Q: Which surface of the target, the flowering-plant 60S ribosomal protein L27, does this 77-residue minibinder cover?

Target: MVKFLKQNKAVVVLQGRFAGRKAVIVRSFDDGTRDRPYGHCLVAGIAKYPKKVIRKDSAKKTAKKSRVKAFIKLVNYNHLMPTRYTLDVDLKDVVTVDALQSRDKKVTAAKETKARFEERFKTGKNRWFFTKLRF

Starting binder: MSEEERARRIARIIIELMEDALEFAEENGDAREAREQLEIFEEFVERNASPEVKRLVEQYFEREREEFREFLEEESQ

Co-folded model of the target and the binder:
Amino acid sequence: MVKFLKQNKAVVVLQGRFAGRKAVIVRSFDDGTRDRPYGHCLVAGIAKYPKKVIRKDSAKKTAKKSRVKAFIKLVNYNHLMPTRYTLDVDLKDVVTVDALQSRDKKVTAAKETKARFEERFKTGKNRWFFTKLRF
Amino acid sequence: MSEEERARRIARIIIELMEDALEFAEENGDAREAREQLEIFEEFVERNASPEVKRLVEQYFEREREEFREFLEEESQ
Repeated sequence: MVKFLKQNKAVVVLQGRFAGRKAVIVRSFDDGTRDRPYGHCLVAGIAKYPKKVIRKDSAKKTAKKSRVKAFIKLVNYNHLMPTRYTLDVDLKDVVTVDALQSRDKKVTAAKETKARFEERFKTGKNRWFFTKLRF
Repeated sequence: MSEEERARRIARIIIELMEDALEFAEENGDAREAREQLEIFEEFVERNASPEVKRLVEQYFEREREEFREFLEEESQ
């Protein structure tokens, strides 16, 4: 499990409000921290998935369908299922443990994460990550 | 939520990931991504699964390993 829970690994959250949602590992704490003395990850995930975009959609319609909502969370290793996929979106400067200290900081970090996910989705890369699981 | 219901939910997520990997392998004629997901799954079961999750997952893999073996044998040709 530890070898599969590294930065940029795509995972699926197994428990809580976001169970079944895809996320990417931004940072791993294999030995835990003072506040969380167990293995856990800082993850950024998809709260609301974008819609399918087709060639004949206008630029306005494409932009509307490309909207993503993001979440940021610290998650116990036991509540993460690693996958074969990776996602190389740079989030280290935005998604931090400090960003989780207040509601306002979390909202700001999630908003910036949303922008970076939307930019990646528009490239057409990482299609699996941006497609919700069927249940 | 009962422990049984929680275990079923976890098992269903794992099954969905395996189905996705098998579908991808069939579309692309390459079972390597499915094998990688299976390795990840076996590691998860060994390290993290409750007895109930392990039971449900093993039941699924008895079925999936047969289908997976058949697919892998076709690809090795």

A: The binder's first two helices lie across a largely hydrophobic patch that includes the target's Phe4, Val12, Leu14, Met81, Pro82, Trp128 and Phe135, along with its basic Lys3, Arg84 and Arg134. Every structure and change in binding here is a prediction, not a measurement.

Q: Does changing the binder's glutamate 33 to phenylalanine and asparagine 48 to glutamate improve binding?

A: No, predicted binding is worse. On helix 2, Phe33 rests against the target's Thr83 and Arg84 but cannot keep glutamate's salt bridge to Arg84. Glu48 hydrogen-bonds to the target's Asn78, which asparagine only grazes. The lost bridge may outweigh that gain, though neither substitution is isolated. The starting design remains the current lead.

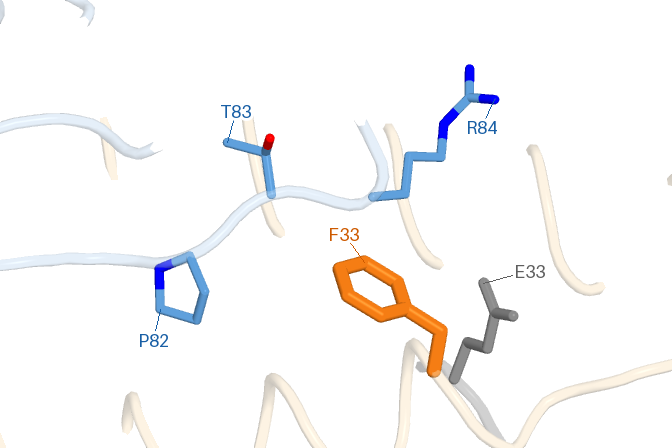
Glutamate 33 to phenylalanine, with the old side chain gray, the new one orange, and the target's Pro82, Thr83 and Arg84 blue. Each close-up shows one of several predicted models, with close polar atoms joined by dashes; only those that persist from model to model count as bonds in the text.

Q: True or false: isoleucine 40 to aspartate would boost affinity.

A: False; predicted affinity falls sharply. Ile40, on helix 2, nestles against the target's Phe4, Pro82 and Thr83. The mutant has no reliable bound structure, plausibly because burying a charge in that greasy spot is costly.

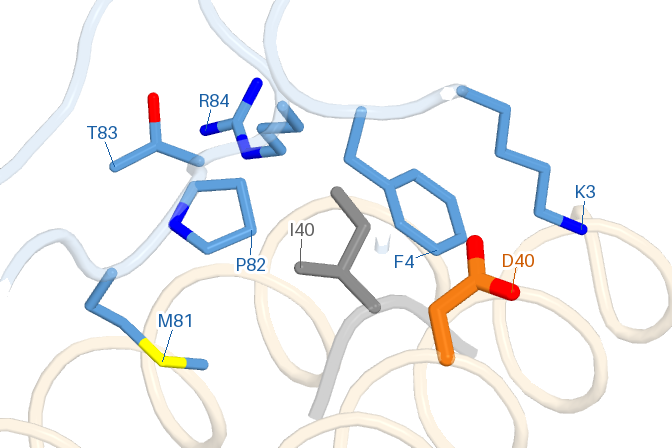
Isoleucine 40 to aspartate, with the target's Phe4, Pro82 and Thr83.

Q: What is expected of isoleucine 40 to leucine, relative to the current lead?

A: Binding is likely impaired. Leucine keeps the target's Phe4 and Pro82 but loses Thr83. The target's Arg84 also loses its salt bridge with the binder's Glu33 and its backbone hydrogen bond with the binder's Gln37. Shape seems to matter here as well as hydrophobicity.

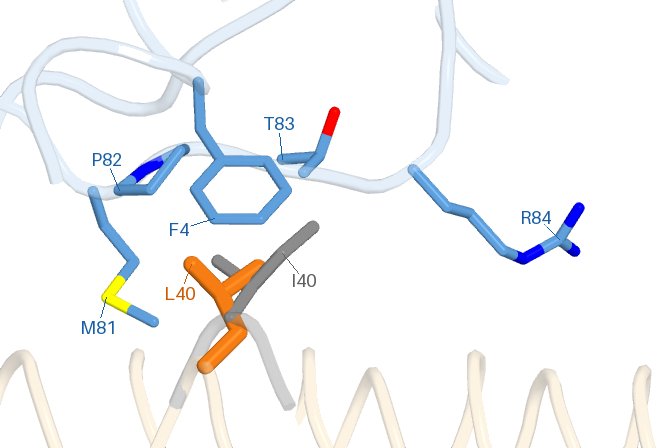
Isoleucine 40 to leucine, with the target's Phe4, Pro82, Thr83 and Arg84.

Q: What's the verdict on glutamate 36 to arginine?

A: Unfavourable, with weaker predicted binding. Glu36, on helix 2, brushes the target's Lys9 and Arg84, whereas arginine finds no lasting partner. The binder's Glu33 and Gln37 lose their polar links to Arg84, and its Ile40 slips off the target's Pro82. Positive charge probably suits this basic neighbourhood poorly.

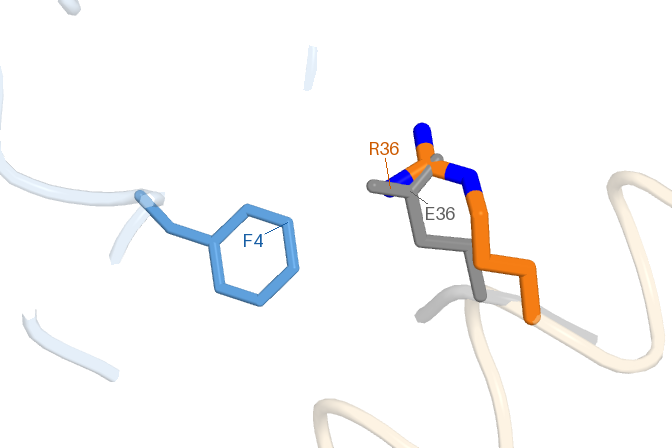
Glutamate 36 to arginine, with the target's Phe4.

Q: Can I order aspartate 20 to serine with phenylalanine 24 to histidine without worrying about losing binding?

A: Yes, binding is predicted to improve greatly, making this the current lead. On helix 1, Asp20's salt bridge to the target's Arg84 and hydrogen bond to its Tyr85 give way to a serine hydrogen bond with its Trp128. His24 also lies against Trp128, whereas Phe24 only skims Arg84. The binder's Ile10 and Ile13 find new contacts too, although Glu33 loses its salt bridge. Engaging the tryptophan may explain the gain, but the credit belongs to the pair.

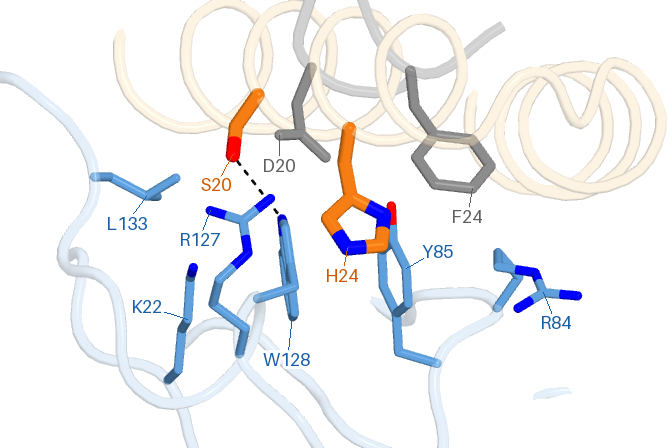
Aspartate 20 to serine and phenylalanine 24 to histidine, with the target's Arg84, Tyr85 and Trp128.

Q: Does alanine 21 to valine improve binding?

A: Yes, predicted binding improves, and valine joins the current lead. Ala21, on helix 1, touches the target's Tyr85; valine reaches its Trp128 as well, and the binder's His24 gains a hydrogen bond to Tyr85. The extra methyl groups probably fill space beside the aromatic rings.

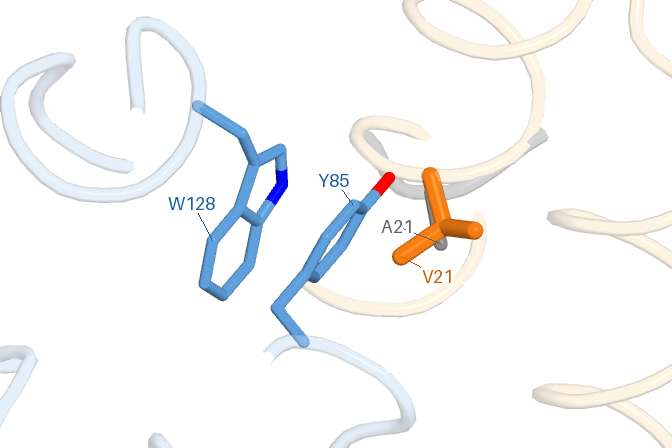
Alanine 21 to valine, with the target's Tyr85 and Trp128.

Q: True or false: glutamate 43 to phenylalanine with phenylalanine 44 to leucine would boost affinity.

A: False; computed affinity goes down. On helix 2, position 43 stays against the target's Phe4 but forfeits a salt bridge to its Lys3. Position 44 keeps the target's Met1 while trading Leu14 and Met81 for Phe4 and Pro82. Either loss could be responsible.

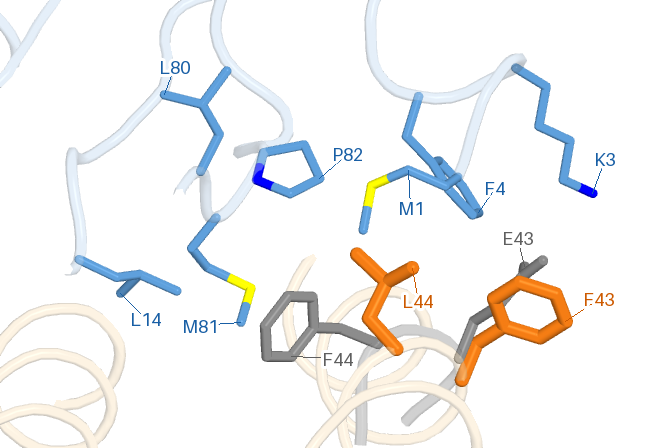
Glutamate 43 to phenylalanine and phenylalanine 44 to leucine, with the target's Lys3, Phe4, Leu14 and Met81.

Q: How should arginine 6 to serine with arginine 12 to glutamine compare with the current lead?

A: Predicted binding is comparable, so neither is kept. On helix 1, Ser6 scarcely reaches the target's Gln15, which Arg6 leans on, while Gln12 preserves the contact with the target's Phe135. Neither positive charge appears essential.

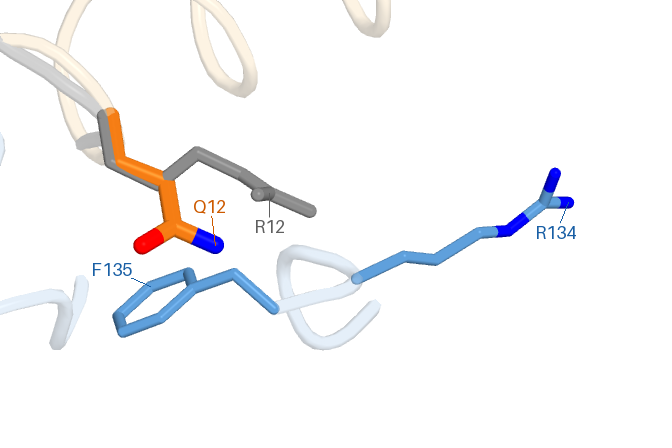
Arginine 12 to glutamine, with the target's Arg134 and Phe135.

Q: What's the verdict on isoleucine 13 to lysine with glutamate 27 to leucine?

A: Very unfavourable, with much weaker predicted binding. Both sit on helix 1, where Ile13 fits against the target's Leu14, Ala19, Gly20 and Phe135, and Glu27 pairs with its Arg127. The mutant cannot be placed reliably. A charge in a nonpolar site, a missing salt bridge or both may be to blame.

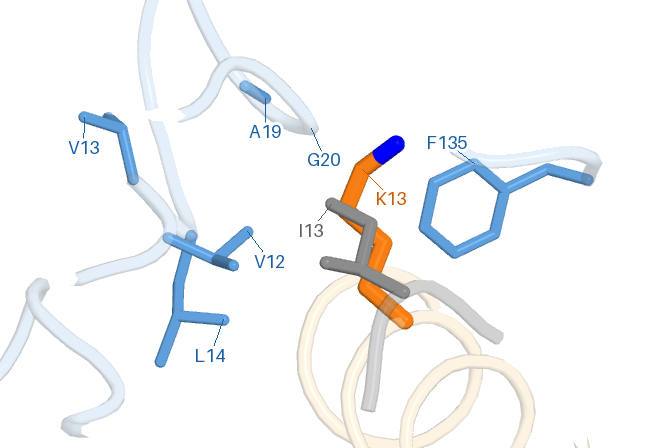
Isoleucine 13 to lysine, with the target's Leu14, Ala19, Gly20 and Phe135.

Q: Can I order glutamate 52 to arginine without losing binding?

A: Yes, binding is expected to hold steady, and the current lead is unchanged. Position 52 is on helix 3, and neither side chain makes lasting contact with the target, which probably explains why reversing the charge matters little.

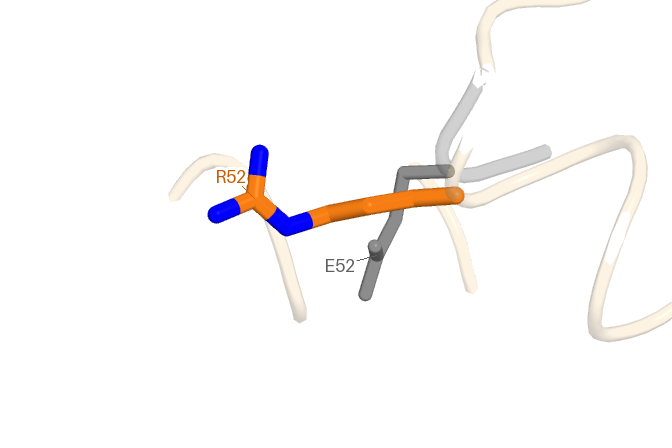
Glutamate 52 to arginine, with no target residue near enough to draw.

Q: Does glutamine 37 to aspartate with isoleucine 40 to leucine improve binding?

A: No, predicted binding is far worse. Gln37, on helix 2, hydrogen-bonds to the target's backbone at Pro82 and Arg84. Aspartate, shorter and lacking an amide donor, forms a salt bridge with Arg84 instead. Leu40 loses touch with Arg84, and the binder's Glu27 loses its bridge to the target's Arg127. Leucine alone hurts less in the starting design, suggesting that the lost backbone bonds add to the damage.

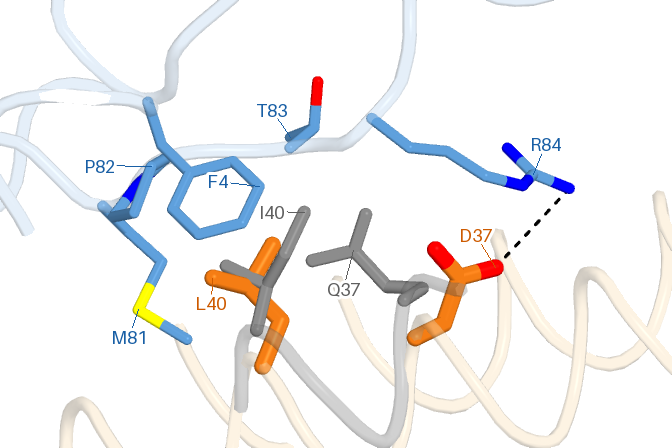
Glutamine 37 to aspartate and isoleucine 40 to leucine, with the target's Phe4, Pro82, Thr83 and Arg84.

Q: True or false: isoleucine 15 to valine with asparagine 28 to threonine would boost affinity.

A: True, predicted affinity goes up, and both enter the current lead. Neither helix 1 position holds a steady contact with the target, before or after. The binder's Ile14 now meets the target's Met81, hinting at an indirect shift, but the contacts offer no clear explanation.

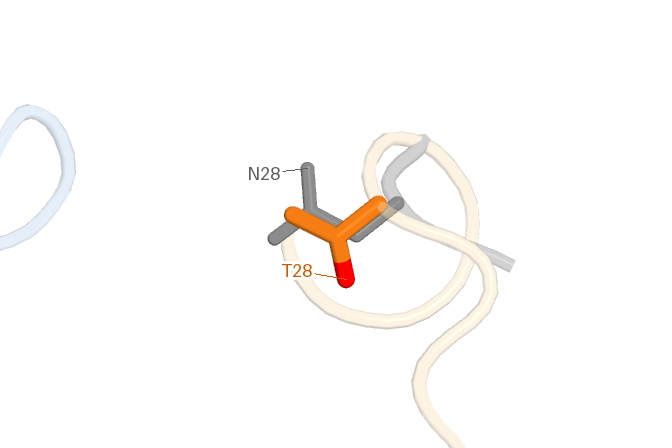
Asparagine 28 to threonine, with no target residue near enough to draw.

Q: What is the expected outcome of serine 20 to tyrosine with phenylalanine 44 to methionine?

A: Binding is likely much impaired relative to the current lead. Ser20 hydrogen-bonds to the target's Trp128, and Phe44 covers its Met1, Leu14 and Met81. No trustworthy complex emerges for the mutant. Tyrosine may be too bulky, or flexible methionine a poor replacement for the ring.

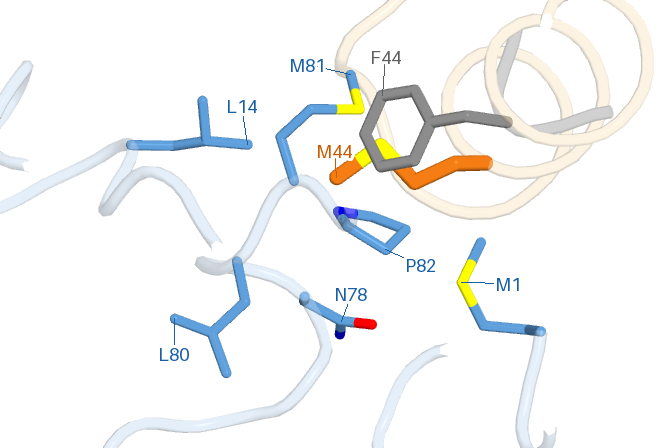
Phenylalanine 44 to methionine, with the target's Met1, Leu14 and Met81.

Q: What's the verdict on glutamate 33 to phenylalanine with arginine 47 to glutamate?

A: Unfavourable, with weaker modelled binding. Phe33 still touches the target's Arg84 and Tyr85 but lacks glutamate's hydrogen bond to Tyr85. Position 47, also on helix 2, has no stable target partner either way. Elsewhere, the losses include the bridge from the binder's Glu27 to the target's Arg127. Both mutants with Phe33 fare worse, suggesting a polar preference, though each carries another substitution.

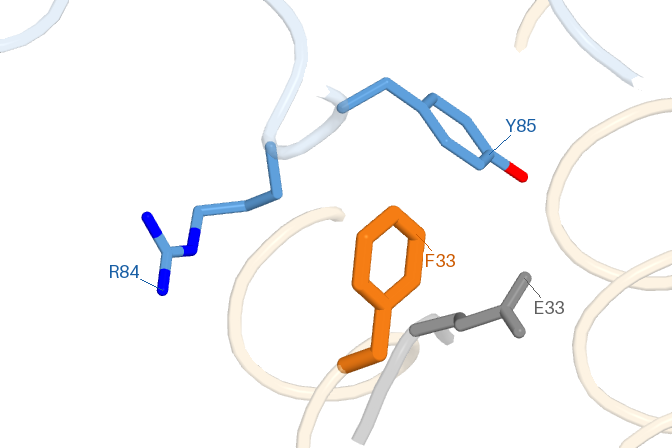
Glutamate 33 to phenylalanine, with the target's Arg84 and Tyr85.

Q: Can I order isoleucine 40 to methionine with phenylalanine 44 to methionine without risking binding?

A: No, binding is predicted to drop steeply. Ile40 and Phe44 together cover the target's Met1, Phe4, Leu14 and Met81 through Arg84, and the mutant's placement is uncertain. Methionines are hydrophobic but may be too flexible to reproduce that fit; their separate effects are unknown.

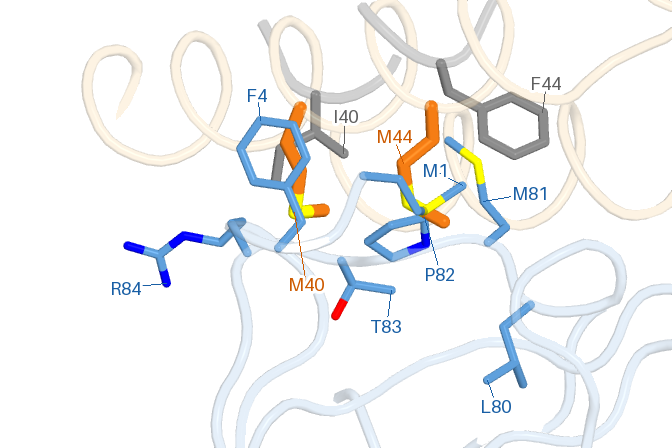
Isoleucine 40 to methionine and phenylalanine 44 to methionine, with the target's Met1, Phe4, Met81 and Pro82.

Q: Does phenylalanine 68 to leucine improve binding?

A: No, it makes predicted binding worse. Neither residue at this helix 3 position steadily touches the target, yet the binder's Ile14 loses the target's Met81. Direct contacts don't explain the result; perhaps the ring supports the binder's own fold.

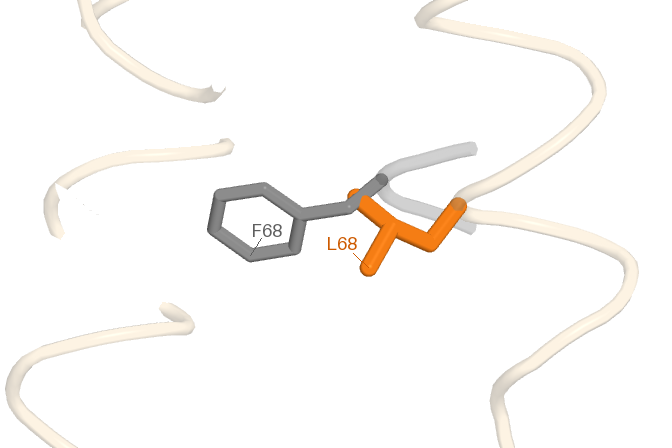
Phenylalanine 68 to leucine, with no target residue near enough to draw.

Q: Which design is best overall?

A: The one combining isoleucine 15 to valine, aspartate 20 to serine, alanine 21 to valine, phenylalanine 24 to histidine and asparagine 28 to threonine. It is predicted to bind far better than the start, with a confidently modelled interface.

Final binder: MSEEERARRIARIIVELMESVLEHAEETGDAREAREQLEIFEEFVERNASPEVKRLVEQYFEREREEFREFLEEESQ

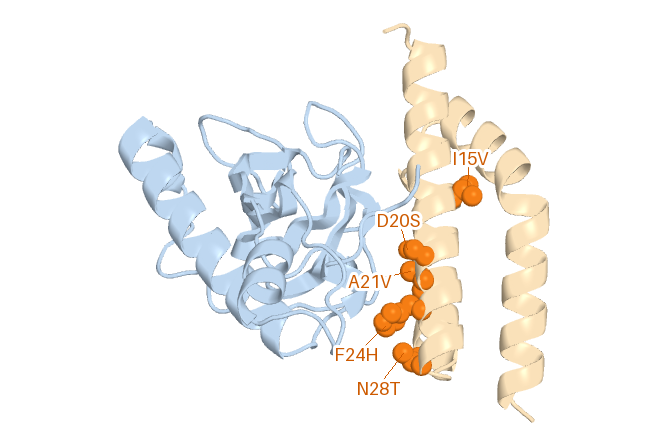
The final complex, with the target pale blue, the binder pale orange and the side chains that differ from the start as orange spheres.

Q: So what does this target want from a binder?

A: On helix 1, the predictions favour small, polar Ser20 together with His24, plus compact, hydrophobic Val21, gathered around the target's Tyr85 and Trp128. The binder's Ile10, Ile13, Ile14 and Leu17 form a nonpolar strip over the target's Val12, Leu14, Met81 and Phe135, though their roles are inferred mostly from contacts.

On helix 2, they favour branched Ile40 against the target's Phe4 and Pro82. Paired substitutions also point to aromatic Phe44 and to Gln37, whose amide reaches the target's backbone. Around this core, the binder's Glu27, Glu36 and Glu43 meet the target's Arg127, Arg84 and Lys3 respectively, while its Glu33 hydrogen-bonds to the target's Tyr85.

The predictions argue against aspartate or even leucine at binder position 40, arginine at 36, and leucine at 68, despite its lack of target contact. With less certainty, since these come only in pairs, they also disfavour lysine at 13, tyrosine at 20, aspartate at 37, leucine or methionine at 44, and hydrophobic replacements for the glutamates at 27, 33 and 43.